# Nanobody substitutions against a zinc finger CGNR domain-containing protein

The target was a zinc finger CGNR domain-containing protein.

Target sequence: MVTPMRGPPHSIPSGMPDPRPHLGEPLALDLLNTRWNSDGPQDLLTDTTGLDIWLTSAGLAGRATADEATRAAVLAARDAIHDVVRTDDPRARAALNAVLAHGRIRRTLTESGPAAEPEVADPAWLPAWLAAANLLDLLAAAPDRIRQCAHEECVLFFYDTSKNGTRRWHSMATCGNRAKAARHYAKKS

Starting nanobody (numbered sequentially, not by an antibody scheme): QVQLVESGGGLVQAGGSLRLSCGASGTISYINVMGWYRQASGKQRELVASITVNRVTEYADSVKGRFTISRDNAKNTVYLQMNSLKPEDTAVYYCKAKETDYWWAYHYWGQGTQVTVSS

This is the structural model for those sequences.
Amino acid sequence: MVTPMRGPPHSIPSGMPDPRPHLGEPLALDLLNTRWNSDGPQDLLTDTTGLDIWLTSAGLAGRATADEATRAAVLAARDAIHDVVRTDDPRARAALNAVLAHGRIRRTLTESGPAAEPEVADPAWLPAWLAAANLLDLLAAAPDRIRQCAHEECVLFFYDTSKNGTRRWHSMATCGNRAKAARHYAKKS
Amino acid sequence: QVQLVESGGGLVQAGGSLRLSCGASGTISYINVMGWYRQASGKQRELVASITVNRVTEYADSVKGRFTISRDNAKNTVYLQMNSLKPEDTAVYYCKAKETDYWWAYHYWGQGTQVTVSS
């Protein structure tokens, strides 16, 4: 397939608003939420324009280029993270570790104290590596708080930061209120 | 394709207890939510209890404190422990499961099991 080129970059990178229904989750789950269903399957990462939107929303636009190599790496991380949060399969663990193998943490002692910095030699893998590393942070902190929305029609993920750990929906304003309204209406009928 | 099979229904005296089980079989990917619904004669089906894969529960007000939902994720099985049963709990109890993939939620229902509570 041949893609015509018309002089990138005439457009402002990431001038378009993010179309996703739910933002603000930790990076690993934010990456999972690049797929959603709104009158059919949606995938923000079908092309590099969508990748640029995601990198900007994730605060990574100055650290990564929205090209096909980066998109491929990010897609690999998305699939690996998706499998780890849903299964105990050793193959899911191996896939995540393959993404993590693209980088390391360099520990140093600076004048202002200890520091730890990601080192990812291939810059195409930096966003993917950061998302996979973020999943490790979530697993280390509270794996039971990595959740999928319980609403009948929803597939989005969230990290439950509530005090008592009892959230069932990614957003009360959208899925939570609709679920409560539907249950209440059915009881009155 | 997922198939749900309920068991544990029957006749019990008021104040008694029953435990319902529902096992999922077939080609199973990821069952996010499992639950129990009931339908009394002449009424609409209503939620009794549900439980997420992370074991976050929800109960109808009419059963809180008397019913306990639990699940065994390794067996894809959900249980409903029903204590202090009342004649008003008489109904057909249905198991429901929500399975998900990347974009789709799929819903499955069991065939139902009768629970009858005599006074």

All structures and outcomes here were computational predictions, not laboratory measurements.

## Trial 1: S29D

Binder S29, in CDR1, hydrogen-bonded to target R86. S29D was strongly disfavored by the calculation, and the starting design remained the current lead. No reliable binding pose emerged. Although aspartate can pair with arginine, its charge may have been repelled by nearby target D83.

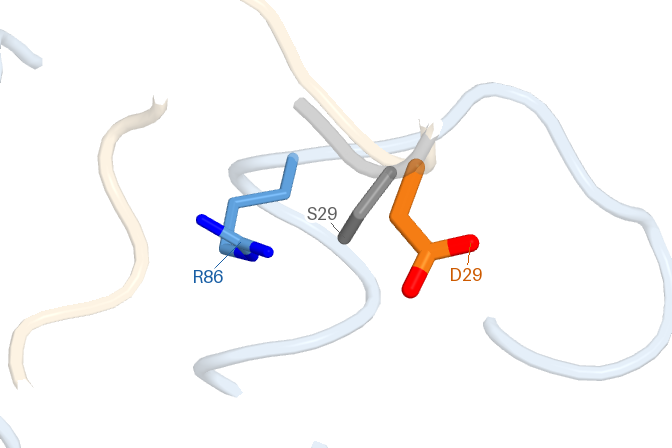
S29D overlaid on the earlier pose near target R86, with the old side chain gray, the new one orange and target residues blue. Dashes in these pictures mark polar contacts in a single prediction; only those that persist from model to model count as bonds in the text.

## Trial 2: K98R

In CDR3, binder K98 hydrogen-bonded to the backbone of target C149, H151 and C154 and lay against E152. K98R ranked about the same and was not kept. Arginine preserved these contacts, added a bond to the target E152 backbone and touched A150, while binder A105 lost contact with target E153. Either cationic donor apparently suited this loop.

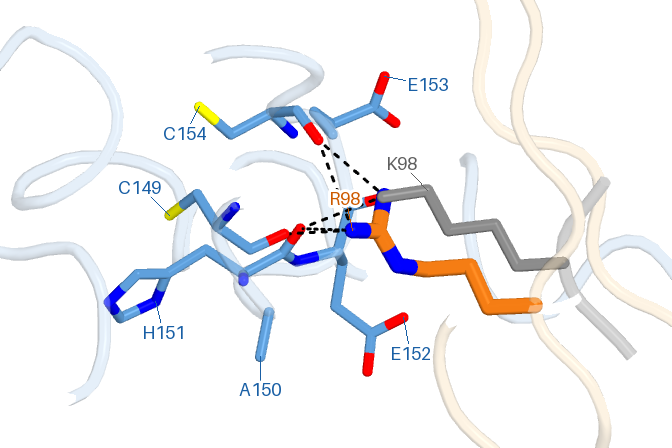
K98R beside target residues C149 to C154.

## Trial 3: T100E

Binder T100, in CDR3, hydrogen-bonded to target R86 and Q148 and rested against Q148 and V155. T100E was predicted to be tolerated, without benefit, and was not adopted. Glutamate retained the packing and the backbone bond to target R86 but lost the side-chain bonds. New CDR1 contacts, including those of binder Y30 with target R86 and T87, may have compensated.

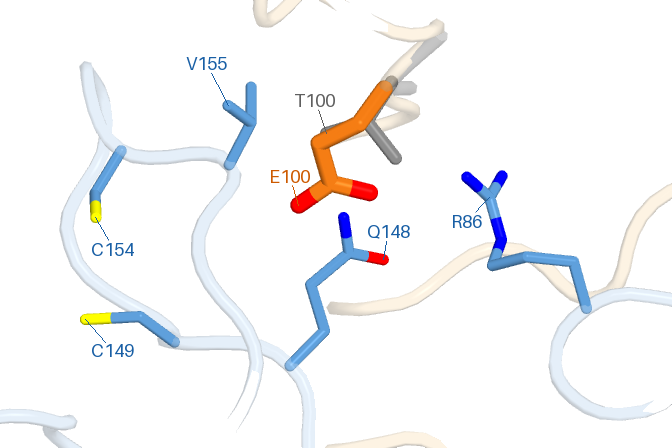
T100E with target R86, Q148 and V155.

## Trial 4: S29Y

S29Y placed an aromatic ring where the binder's serine had bonded to target R86. The variant ranked better and became the current lead. Tyrosine hydrogen-bonded to target D83 and lay across D83, R86 and T87, while the backbones of binder I28 and Y30 gained bonds to target T87 and R86, respectively. Fuller coverage of this helix end by an uncharged residue may have contributed.

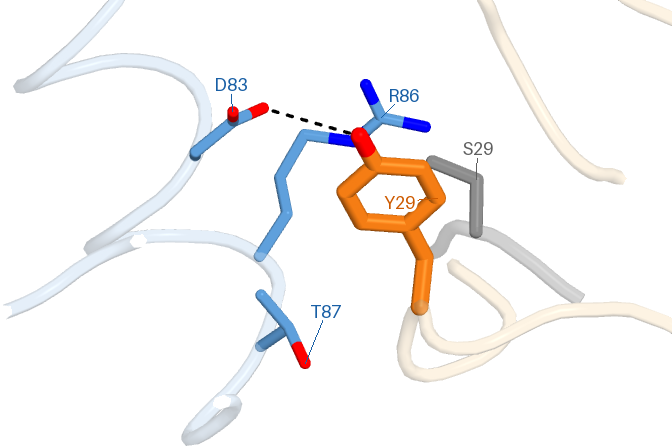
S29Y with target D83, R86 and T87, the old binder overlaid on the new pose.

## Trial 5: I28V+N32Y+K98L

These substitutions replaced binder I28, whose backbone bonded to target T87; N32, which touched target Q148 and bonded to the C149 backbone; and K98, which engaged the target's C149–C154 loop. Predicted affinity was much lower, and the set was discarded. The variant could not be placed with confidence. Leucine cannot supply lysine's hydrogen bonds, a plausible cause, but no substitution was isolated.

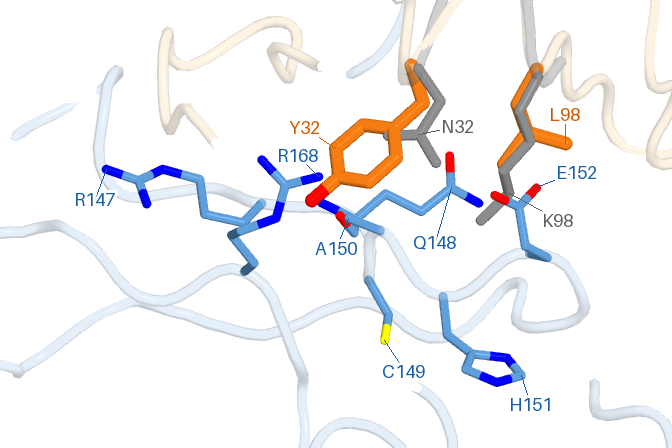
K98L and N32Y overlaid on the earlier pose near target R147 to E152.

## Trial 6: N32S+E58W+H107L

Before these substitutions, binder N32 contacted target Q148 and C149, binder E58 in CDR2 formed a salt bridge with target R168, and binder H107 in CDR3 hydrogen-bonded to target E152. The combination was predicted to be very damaging and was dropped. It yielded no dependable pose. Weakening polar contacts in all three CDRs might have been responsible, though their shares were unresolved.

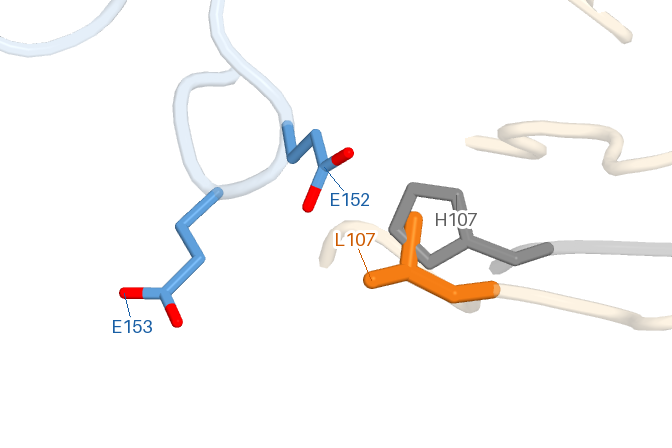
H107L beside target E152 and E153.

## Trial 7: V33P+K98Y+D101K

Binder V33 sat against target A150, binder K98 bonded to the neighboring target backbone, and binder D101 only grazed target V155. Replacing all three ranked far worse, leaving the current lead unchanged. The binding geometry was uncertain. Proline may have distorted the end of CDR1, tyrosine may have fitted the lysine site poorly, or the charge reversal may have unsettled CDR3.

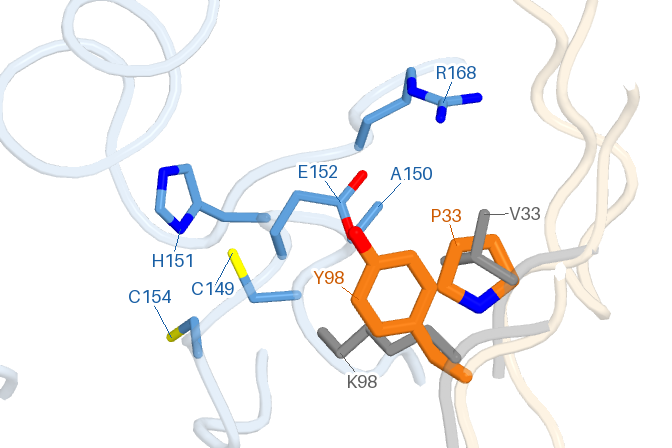
K98Y and V33P overlaid on the earlier pose near target C149 to E152 and C154.

## Trial 8: W103F

Binder W103, in CDR3, nestled against target R35, W36 and P41 and bonded to the Q42 backbone, while its own backbone bonded to target N37. The calculation strongly disfavored W103F, and the current lead stood. Phenylalanine touched target R35, P41, Q42 and D43 and kept the N37 bond, but lost the W36 contact and Q42 bond. CDR1 also lost contacts with target R86 and T87, so the penalty may have reflected a wider shift in this background.

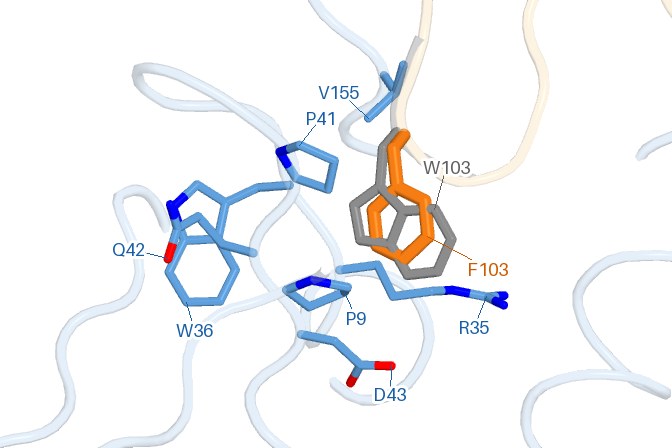
W103F among target R35, W36, P41, Q42 and D43.

## Trial 9: V33A+I51N+D101Q

Of the binder residues replaced, V33 contacted target A150, I51 had no consistent target partner, and D101 brushed target V155. The set was predicted to be very harmful and was rejected. No trustworthy complex was obtained. Position 51 usually faces a nanobody's core, so asparagine may have disturbed the support for CDR2, although the other substitutions could also have mattered.

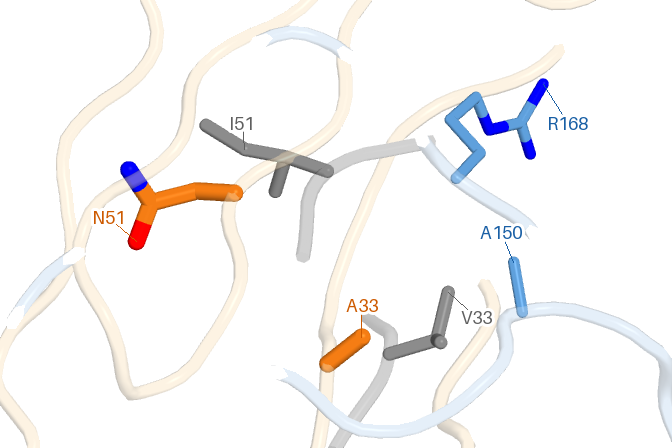
V33A and I51N with target A150 and R168.

## Trial 10: Y29F+T100D+Y102G

Binder Y29 hydrogen-bonded to target D83, binder T100 to target R86 and Q148, and binder Y102 leaned on target R35 and H82. With all three substituted, predicted affinity was far lower, and the current lead was retained. The pose was too uncertain to assign contacts. Glycine removed a ring and probably loosened CDR3, but this could not be separated from the hydroxyl losses at the other positions.

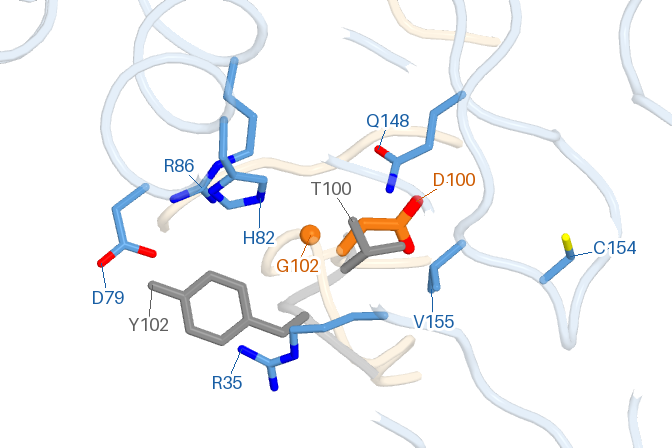
T100D and Y102G with target R35, H82, R86, Q148 and V155.

## Trial 11: Y29L+N32T+N54Y

This trial altered binder Y29, which covered target D83, R86 and T87; N32, which met target Q148 and C149; and CDR2 residue N54, which bonded to target R147 and the D144 backbone. The variant ranked much worse and was set aside. It had no reliable placement. Either asparagine may have occupied a tight polar site unsuited to a branched or bulky replacement.

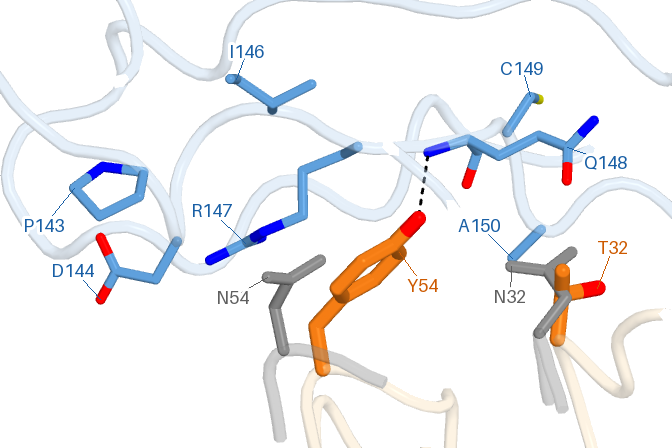
N54Y and N32T near target D144 and I146 to A150.

## Trial 12: E58I

E58I replaced the binder glutamate that formed a salt bridge with target R168. It was predicted to be severely damaging and was not carried forward. Again, no convincing pose formed. A hydrophobic side chain probably left this arginine-rich patch without a charge partner, an interpretation consistent with the combination containing E58W.

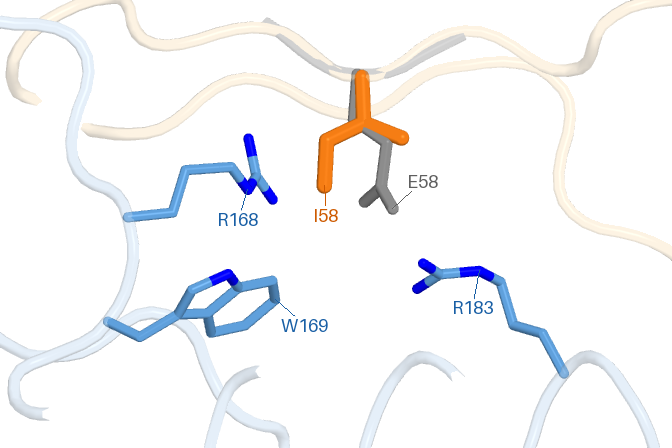
E58I overlaid on the earlier pose near target R168, W169 and R183.

## Trial 13: N54Q

N54Q lengthened the binder amide that bonded to target R147 and the D144 backbone. It ranked far worse than the current lead and was dropped. Glutamine touched target D144 and R147 but bonded to the I146 backbone instead. Binder Y37 and L47 gained contacts with target E152 and R183, respectively, while CDR1 lost some with target R86 and T87. The extra methylene may have tilted the binder.

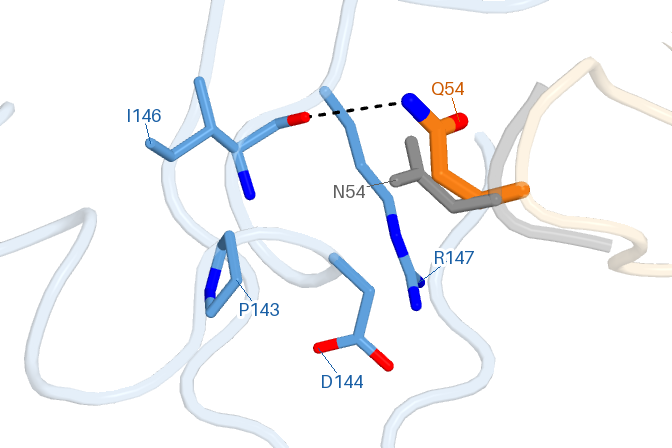
N54Q with target P143, D144, I146 and R147.

## Trial 14: Y29T

Y29T removed the binder ring lying across target D83, R86 and T87. The substitution was predicted to be harmless but no improvement, so tyrosine stayed. Threonine made only marginal contact with target R86, and the backbone bonds of binder I28 and Y30 disappeared. The contacts did not explain the unchanged ranking, which suggested that the ring was not essential.

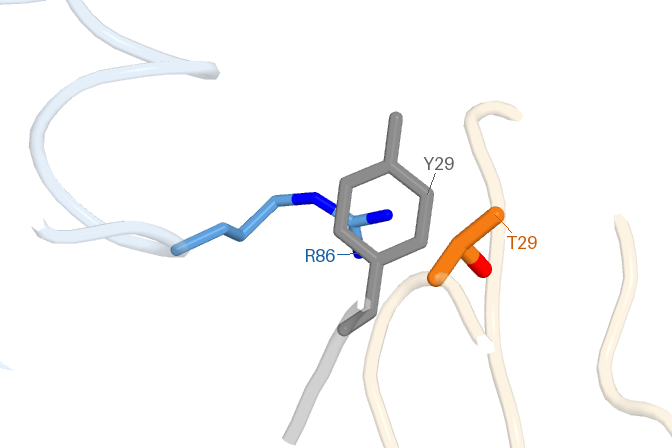
Y29T near target R86, the old binder overlaid on the new pose.

## Trial 15: V56S

Binder V56, in CDR2, packed against target T166 and R168 and bonded to R168 through its backbone. V56S was heavily disfavored by the calculation and was not kept. Serine lost those contacts and merely skimmed target R147. Valine's nonpolar branches had probably seated CDR2 against the aliphatic stem of target R168.

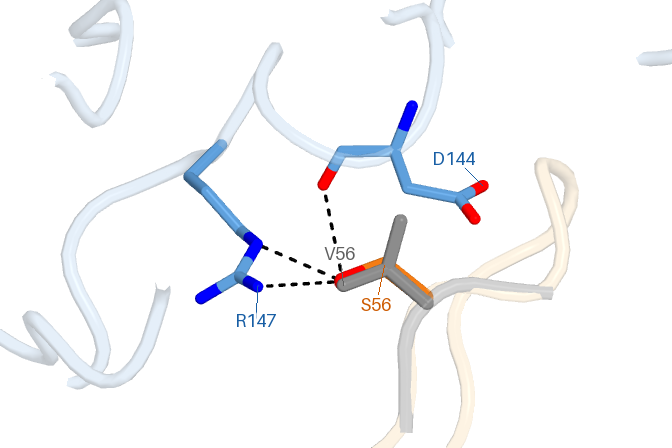
V56S with target D144 and R147, the old binder overlaid on the new pose.

## Trial 16: E99D+W103F+W104Y

In CDR3, binder E99 scarcely reached target R86, binder W103 occupied the patch around target R35, W36 and P41, and binder W104 rested on target P41. Together, the substitutions were predicted to be advantageous, and the variant became the current lead. Binder D99 formed a salt bridge with target R86, binder F103 made the same contacts as in trial 8, and binder Y104 stayed on target P41. Binder N54 lost its bond to target R147. Because W103F alone ranked far worse, one or both partners apparently offset it, perhaps through the salt bridge, but neither was tested separately.

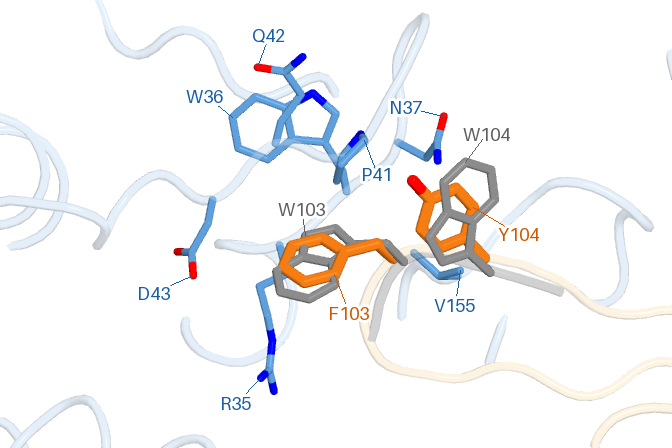
W103F and W104Y with target R35 to N37 and P41 to D43.

## Final design and target preferences

The best design carried S29Y+E99D+W103F+W104Y, ranked better than the start and had a confidently predicted interface.

Final sequence: QVQLVESGGGLVQAGGSLRLSCGASGTIYYINVMGWYRQASGKQRELVASITVNRVTEYADSVKGRFTISRDNAKNTVYLQMNSLKPEDTAVYYCKAKDTDYFYAYHYWGQGTQVTVSS

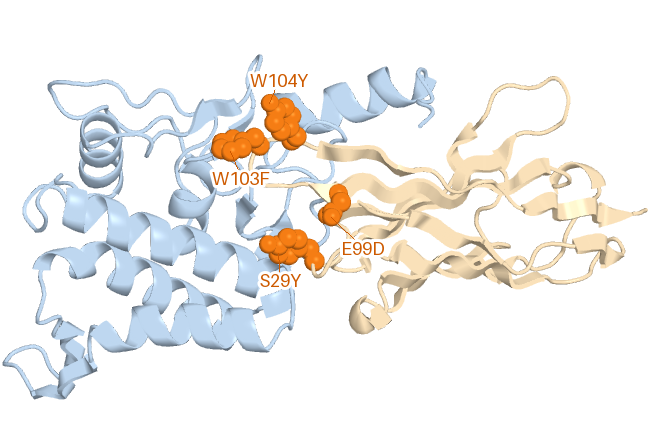
The final complex, with the target pale blue, the binder pale orange and side chains differing from the start as orange spheres.

Near target D83–T87, the predictions favored an uncharged residue at binder position 29: tyrosine improved on serine, and threonine ranked alongside tyrosine. The target's C149–C154 loop suited a cationic donor, lysine or arginine, at binder position 98, while position 100 accepted threonine or glutamate. In CDR2, they favored the short amide of N54 near target D144 and R147, nonpolar V56 against target T166 and R168, and acidic E58 opposite target R168. Aromatic residues at binder positions 102–104 covered target R35, P41 and H82, with binder F103 favored only alongside D99 and Y104.

The predictions argued against aspartate at binder position 29, a longer amide at 54, serine at 56, a hydrophobic residue at 58 and W103F alone. Every combination that altered binder N32 or V33 also ranked far worse, although neither position was isolated.